Client: The target is the secreted protein NIS1 from Fusarium: MRFSIAAASTALLALAEARITGIKVPKEIAVGEPFEAIIVRENYIQSVFDSSIVFGYAPEAQYPGTIGQIADSFALGKAESNKVEPLKKKLTIPEGTKGQGLITAALFSIYGASGSPTISEYNVTVTFGDKTSDEYVSSS

The starting minibinder is: SEEEREREAFKAHSKYFISNMPAILKAVKDSKRLEKLAKEFEKNAKKFESSGGKYSLKEAMQFLFDGANVLKEVEEYKKKQ

Modelled complex:
């Protein structure tokens, strides 16, 4: 009954829906050098099409008013939608950025059968400098 | 195709931004800076809408990020009123 067991395993995976719930980045980030951002995912009841995630950076200078400039952007698509495993993306912040600042991820998704466009925003306060820390911090 | 699905998602988000522009402009009518920012974004959105799909995915993602920034700035402006 191998075929039946494989079908049951596949059906179990097909019942798991997921969405992106946040990001994690190093607490300290060396500008001009690549670092790894972690996109956090969790089970969710609705199906989601995560179209694109765009990372921005800015001086901390009393944000909440702006999300800054693009560091990089990534198409996600069906292959990276409805998954629970963390997703990793490499980013580089341009040289010249110093001190406390924000990393922002803007996530563009389509939710459910109705096709509802949804925009989610995740922010993390970091220190931009000359060293990338091993310690990570999570978005609020 | 996957590219078609991505372009459909971009169009849905672009339409979402365009449909909200009247409310956005009303909310920021007393801020010269934000009104200019919103009007420039609206002009860009209409240009993308009329382009017949002639844009790269990177251009689309830059546009979406600019839209997210406009929404954020408007939200924060409204909180201060």
């Amino acid at each position: 009954m191998r075929f039946s067991i494989a079908a049951a395993s596949t059906a179990l995976l097909a019942l798991a829906e997921a969405r992106i719930t946040g990001i994690k980045v190093p607490k300290e980030i060396a500008v001009g050098e690549p670092f790894e951002a972690i996109i956090v995912r969790e089970n969710y009841i609705q199906s989601v099409f995560d179209s694109s995630i765009v990372f921005g950076y800015a001086p901390e200078a009393q944000y909440p008013g702006t999300i800054g400039q693009i560091a990089d952007s990534f198409a996600l698509g069906k292959a990276e939608s409805n998954k629970v495993e963390p997703l990793k993306k490499k980013l580089t912040i341009p040289e010249g950025t110093k001190g406390q600042g924000l990393i922002t991820a803007a996530l563009f998704s389509i939710y459910g059968a109705s096709g509802s466009p949804t925009i989610s925003e995740y922010n993390v306060t970091v220190t931009f400098g000359d060293k990338t820390s091993d310690e990570y911090v999570s978005s609020s | 195709s996957e590219e078609e699905r991505e372009r459909e998602a971009f169009k849905a988000h672009s339409k979402y931004f365009i449909s909200n522009m009247p409310a956005i402009l009303k909310a920021v009518k007393d801020s010269k800076r934000l009104e200019k920012l919103a009007k420039e974004f609206e002009k860009n959105a209409k240009k993308f809408e009329s382009s017949g799909g002639k844009y790269s995915l990177k251009e689309a993602m830059q546009f979406l990020f600019d839209g997210a920034n406009v929404l954020k700035e408007v939200e924060e402006y409204k909180k201060k009123q």

Consultant: All structures and effects here are computed, not measured by experiment.

Client: Quick check on E6D/L64F. Binder Glu6 lies against target Phe49 and Ser51, hydrogen bonding to Ser51 and the Gly77 backbone; binder Leu64 rests on target Phe108. Gain, loss or wash?

Consultant: A large predicted loss, with no reliable complex. Aspartate has less reach and phenylalanine may crowd Phe108, but either could be responsible.

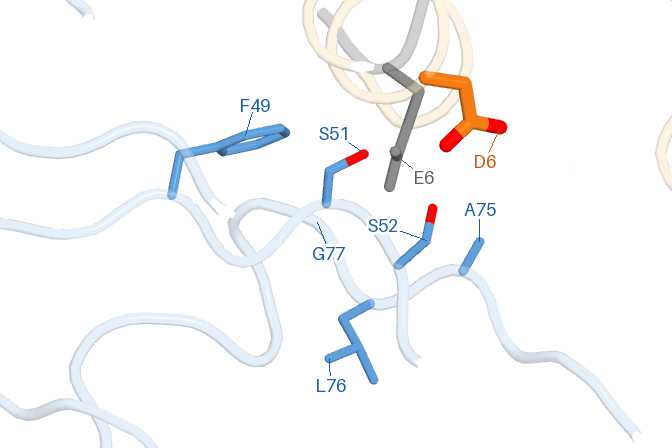
E6D overlaid on the parent pose near target Phe49, Ser51 and Gly77, with the old side chain gray, the new orange and target residues blue. Dashes in these pictures mark polar contacts in a single prediction; some don't hold up in repeat predictions, and the text doesn't count them.

Client: Binder Phe65 covers target Val54, Gly56 and Ile67 through Ile70, while binder Lys72 touches target Ile67 and forms a salt bridge with Glu121. Is F65I/K72M tolerated?

Consultant: No, predicted affinity drops sharply, and the placement becomes uncertain. Isoleucine probably covers that patch less well than a flat ring, and methionine cannot form the salt bridge.

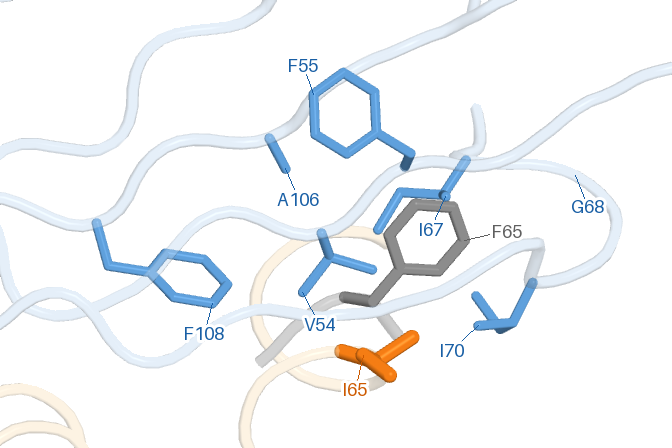
F65I beside target Val54, Ile67 and Ile70.

Client: How would you describe the impact of E2M/E6R/F65V? Besides binder Glu6 and Phe65, it replaces Glu2, which hydrogen bonds to the target's Lys78 backbone.

Consultant: Strongly negative in the model, which finds no dependable arrangement. Methionine gives up that bond, arginine reverses a charge, and valine may leave the hydrophobic patch underfilled.

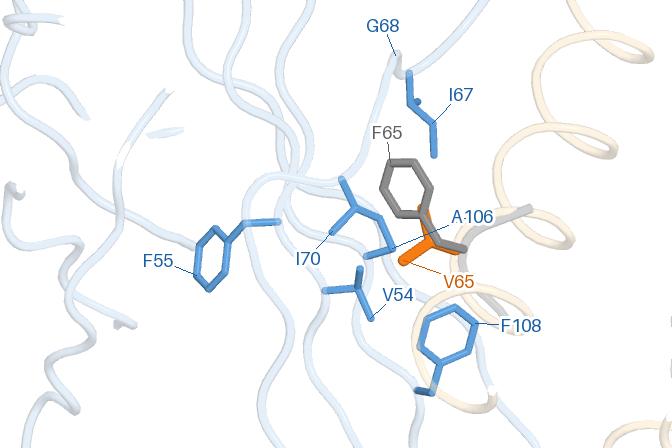
F65V overlaid on the parent pose near target Val54, Ile67 and Ile70.

Client: Characterise E2D/A12L/S14A. Binder Glu2 has that backbone bond, Ala12 grazes target Ile110 and Pro117, and binder Ser14 makes no lasting contact.

Consultant: Favourable: predicted binding improves, and this becomes the parent sequence. Binder Asp2 keeps the bond and also packs against target Lys78, Leu12 settles on target Ile110, and Ala14 stays clear. Elsewhere, binder Lys58 and Asn69 gain hydrogen bonds to target Ser73 and the Gly68 backbone, respectively, while binder Lys72 and Glu73 lose some packing. Leucine's hydrophobic reach and alanine's preference for helices may help, though no substitution is isolated.

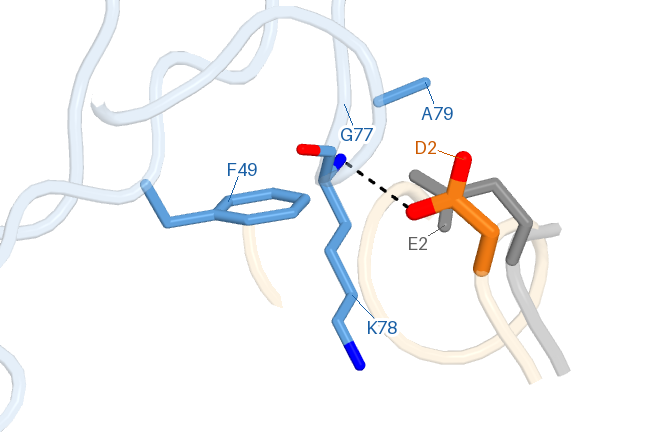
E2D beside target Phe49, Gly77 and Lys78.

Client: How does Y16F/K58D/L71I compare with the new parent? Binder Tyr16 lies on target Pro117 and Ile119. Binder Lys58 pairs with target Asp72 and hydrogen bonds to Ser73, and binder Leu71 skims target Ile119.

Consultant: It falls far short in the predictions, with no credible docking. Putting a negative charge opposite target Asp72 is a plausible cause, although the subtler substitutions may contribute.

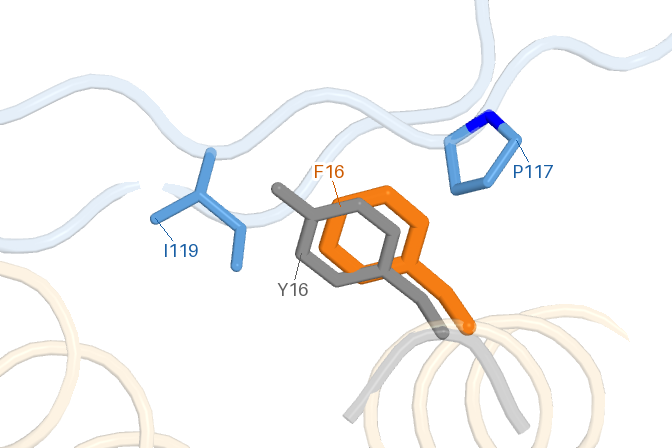
Y16F beside target Pro117 and Ile119.

Client: Tell me whether L64Y/F65G is better or worse. These binder neighbours cover target Phe108 and the Val54 patch, respectively.

Consultant: Much worse, as modelled, and the complex is unresolved. Glycine removes the ring entirely and tends to weaken helices, while tyrosine brings bulk and a hydroxyl to a hydrophobic contact.

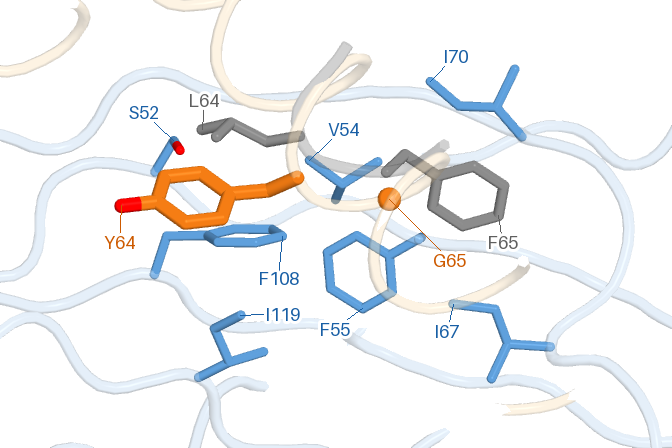
L64Y and F65G overlaid on the parent pose near target Val54, Ile70 and Phe108.

Client: Next is H13L/F65W/K72N. Binder His13 touches target Phe108, Ser109, Ile110 and Pro117, hydrogen bonding to the Ser109 and Thr118 backbones. Binder Phe65 has its patch, and Lys72 its salt bridge. Gain, loss or wash?

Consultant: A large computed loss. Binder Leu13 retains target Phe108 and Pro117 but neither hydrogen bond. Binder Trp65 reaches further, to target Phe55, Thr104 and Ala106, and bonds to the Gly68 backbone. Binder Asn72 makes a hydrogen bond to target Glu121 in place of the salt bridge, and binder Glu6 loses several contacts. The broader ring apparently cannot offset these losses, and may itself shift the fit.

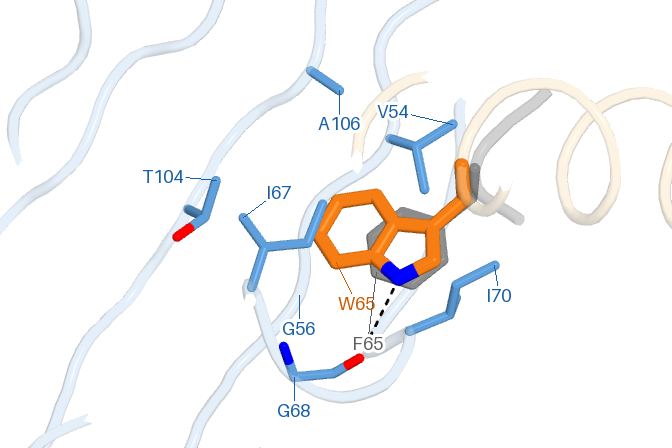
F65W among target Val54, Ile67, Thr104 and Ala106.

Client: Is F65T/E76W tolerated? Along with binder Phe65, it replaces Glu76, which rests against the target loop at Pro64 and Gly65.

Consultant: No, expected affinity falls steeply, leaving no trustworthy pose. Small, polar threonine seems poorly suited to target Val54 and Ile70, and tryptophan may crowd the loop.

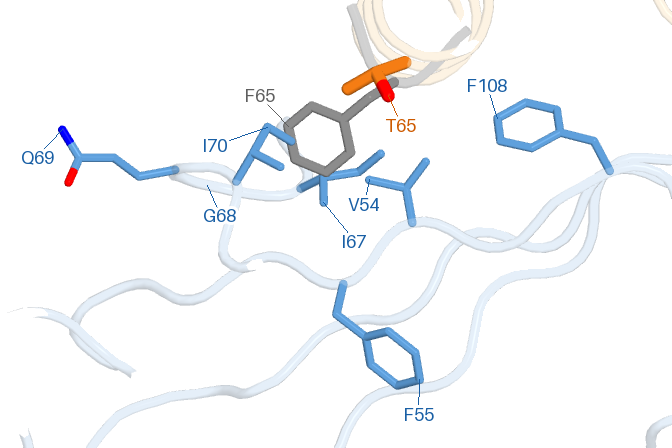
F65T beside target Val54, Ile67 and Ile70.

Client: What is the impact of M61L/L64F? Binder Met61 stretches across target Ser52, Ser73, Phe74 and Ala75; binder Leu64 meets target Phe108.

Consultant: Very negative, by prediction, with no settled binding mode. Branched leucine may not follow the strands as flexible methionine does. Aromatics at binder position 64 also keep appearing in weaker variants, suggesting limited room, though always alongside another substitution.

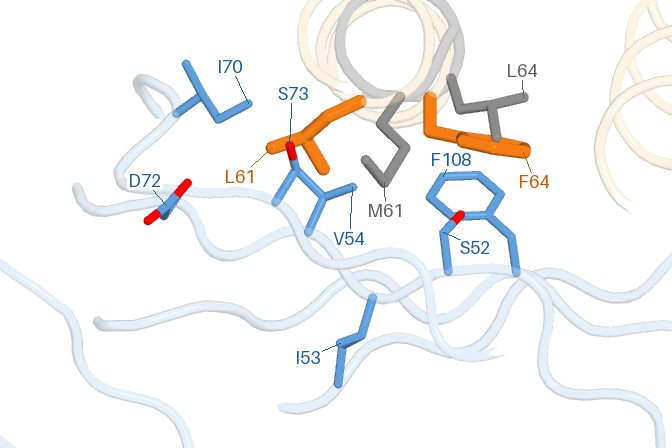
M61L and L64F overlaid on the parent pose near target Ser52, Val54, Ser73 and Phe108.

Client: Characterise A9Y/E76L. Binder Ala9 nestles against target Phe49 and Ile110, and binder Glu76 borders the target's Pro64 loop.

Consultant: Unfavourable: modelled binding suffers badly, and no clear complex emerges. A methyl group probably lets the binder's first helix lie close where tyrosine would wedge it away. Leucine's share is unknown.

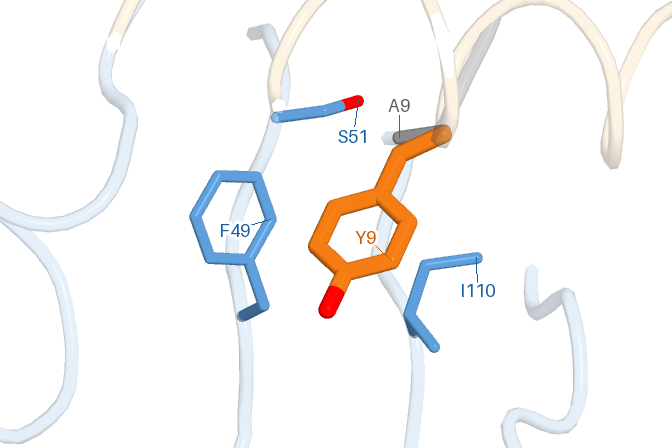
A9Y beside target Phe49, Ser51 and Ile110.

Client: How does D2F/K58I/E73D compare with the parent? Binder Asp2 engages target Lys78, binder Lys58 holds target Asp72 and Ser73, and binder Glu73 just brushes target Gly65.

Consultant: It is predicted to fall well short, without a convincing placement. Phenylalanine and isoleucine cannot make the polar side-chain contacts they replace, which seems more consequential than shortening a peripheral glutamate.

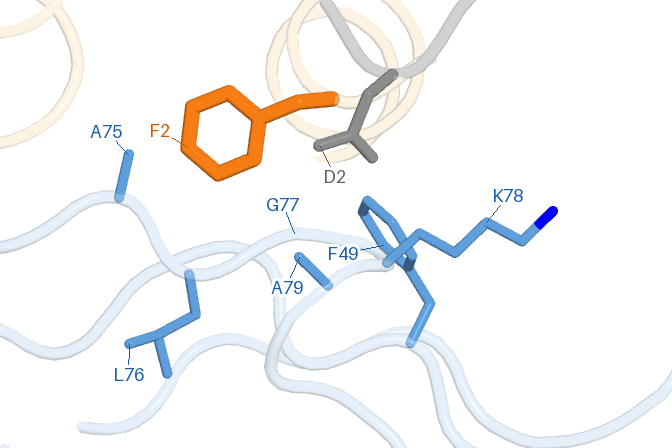
D2F overlaid on the parent pose near target Phe49, Gly77 and Lys78.

Client: Is R5L/L12W/H13L better or worse? Binder Arg5 leans on target Phe49, binder Leu12 on target Ile110, and binder His13 bonds to the target backbone.

Consultant: Far worse in the calculations, which cannot place it reliably. Losing histidine's hydrogen bonds is again a suspect, though tryptophan's bulk or leucine's shorter reach toward Phe49 could matter too.

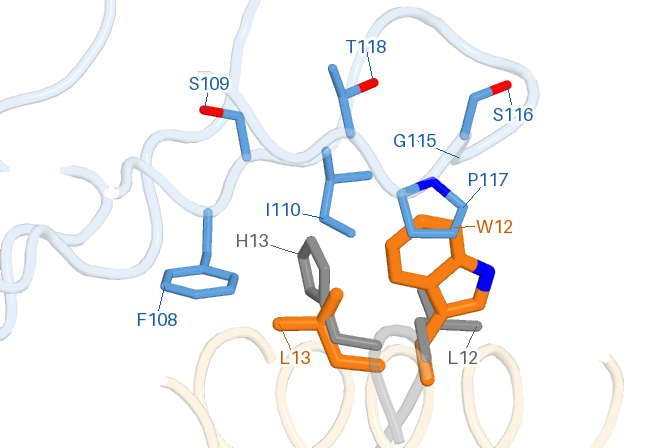
L12W and H13L overlaid on the parent pose near target Ser109, Ile110, Pro117 and Thr118.

Client: Now F17M/N69Y. Binder Phe17 contacts target Ile119, and binder Asn69 hydrogen bonds to target Thr66 and the Ile67 and Gly68 backbones. Gain, loss or wash?

Consultant: A heavy predicted loss, with the pose in doubt. A compact amide can donate and accept hydrogen bonds close to the loop, which tyrosine probably cannot reproduce. Methionine may also pack less firmly.

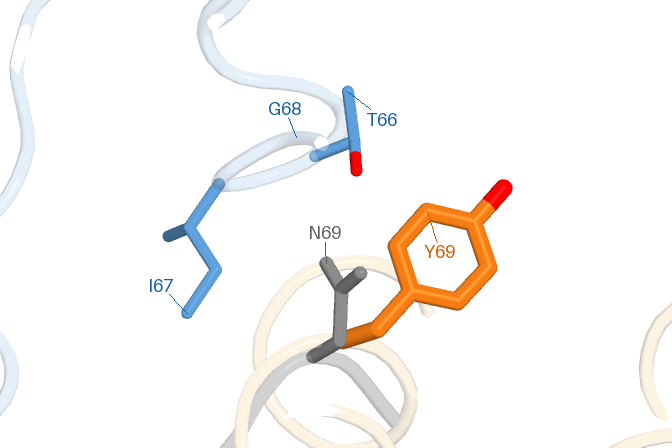
N69Y overlaid on the parent pose near target Thr66, Ile67 and Gly68.

Client: Is D2N/E6R tolerated? Binder Asp2 meets target Lys78; binder Glu6 touches target Phe49 and bonds to Ser51 and the Leu76 and Gly77 backbones.

Consultant: No, computed affinity is much lower, with no dependable complex. Both negative charges disappear near target Lys78, and arginine may be too long or repelled there.

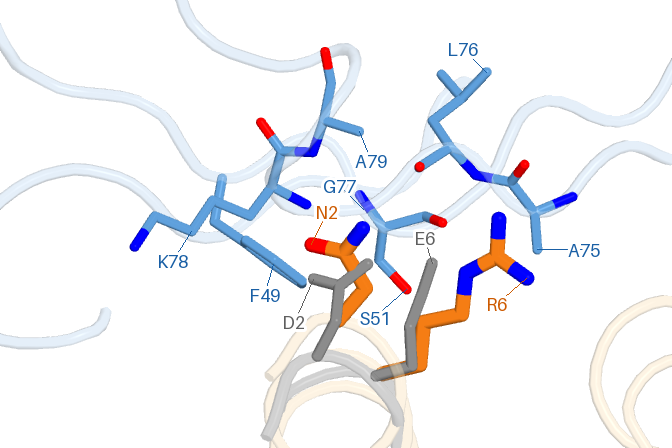
D2N and E6R overlaid on the parent pose near target Phe49, Ser51 and Lys78.

Client: How would you describe E6L/L57E? Binder Glu6 has those same contacts, and binder Leu57 only grazes target Ala75.

Consultant: Positive, according to the predictions, and it becomes the parent sequence. Binder Leu6 packs against target Ser51, giving up the hydrogen bonds and Phe49, while binder Glu57 remains marginal. Binder Met61 gains contact with target Val54, and binder Ala68 with target Phe108. Glutamate's bonds are therefore dispensable in this combination. Leucine may allow closer seating, or Glu57 may suit an exposed position, but the contacts do not settle which.

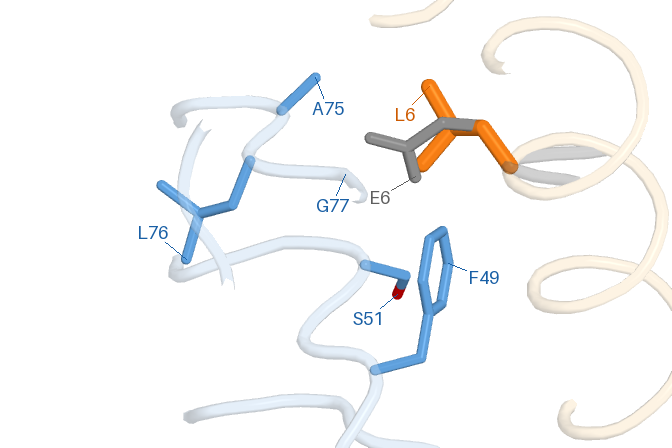
E6L beside target Phe49, Ser51 and Gly77.

Client: Characterise K15A/Y16L/F48V. Binder Tyr16 rests on target Pro117, while binder Lys15 and Phe48 make no persistent target contact.

Consultant: Unfavourable: expected binding deteriorates greatly, and the orientation is uncertain. Aromatic rings pack well against proline, so leucine may be a poor replacement. Shrinking Phe48, in the binder's second helix, might also loosen its fold.

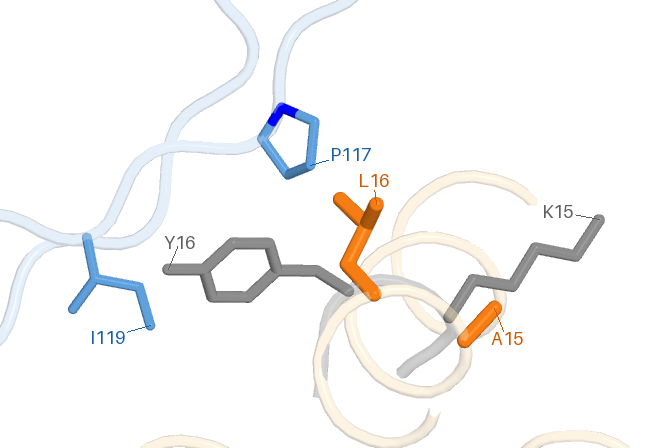
K15A and Y16L overlaid on the parent pose near target Pro117 and Ile119.

Client: How does A68V/E76A compare with the parent? Binder Ala68 touches target Phe108, and binder Glu76 touches target Pro64 and Gly65.

Consultant: Predicted affinity matches closely, so the parent stays. Binder Val68 adds contact with target Ile67, while binder Ala76 scarcely reaches the loop. Binder Asn69 and Lys72 lose packing on target Ile67 and Thr66, respectively. Small gains and losses may cancel.

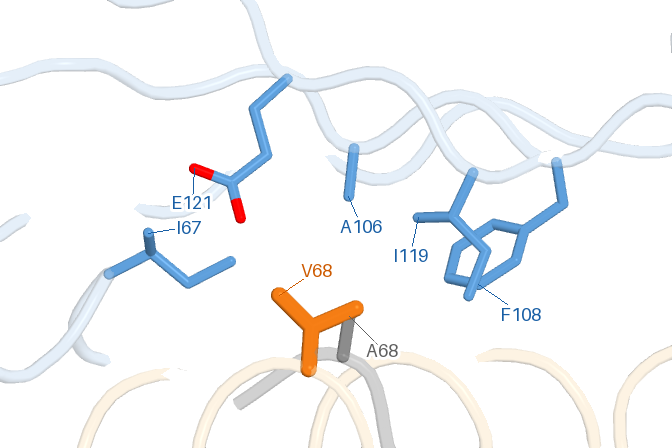
A68V among target Ile67, Phe108 and Ile119.

Client: Which design comes out best overall?

Consultant: The one carrying E2D/E6L/A12L/S14A/L57E, predicted to bind far better than the start, with a confidently modelled interface: SDEERLREAFKLHAKYFISNMPAILKAVKDSKRLEKLAKEFEKNAKKFESSGGKYSEKEAMQFLFDGANVLKEVEEYKKKQ

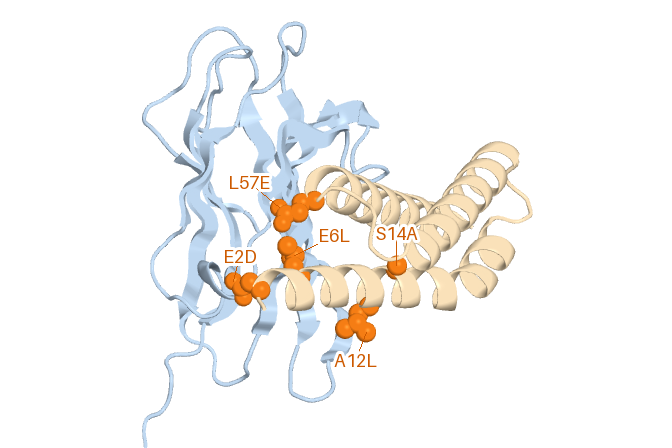
The final complex, with the target pale blue, the binder pale orange and side chains that differ from the start as orange spheres.

Client: What does this target want from a binder?

Consultant: The predictions favour two helices combining close hydrophobic packing with well-placed polar groups, though every variant changes several residues, so individual preferences are inferred.

On the binder's first helix, they favour His13 for bonding to the target's Ser109 and Thr118 backbones, a small Ala9, and aromatic Tyr16 and Phe17 against target Pro117 and Ile119. Binder Asp2, Leu6 and Leu12 suit target Lys78, Ser51 and Ile110, respectively.

On the third helix, they favour Phe65 over target Val54 and Ile70, flexible Met61 beside it, and Leu64 with alanine or valine at 68 against target Phe108. Binder Asn69 supplies hydrogen bonds to the target's Thr66 loop, and binder Lys72 pairs with target Glu121.

They argue against replacing binder Phe65, putting aromatics at 9 or 64, using arginine or aspartate at 6, and stripping the polar groups from 13, 58 or 72.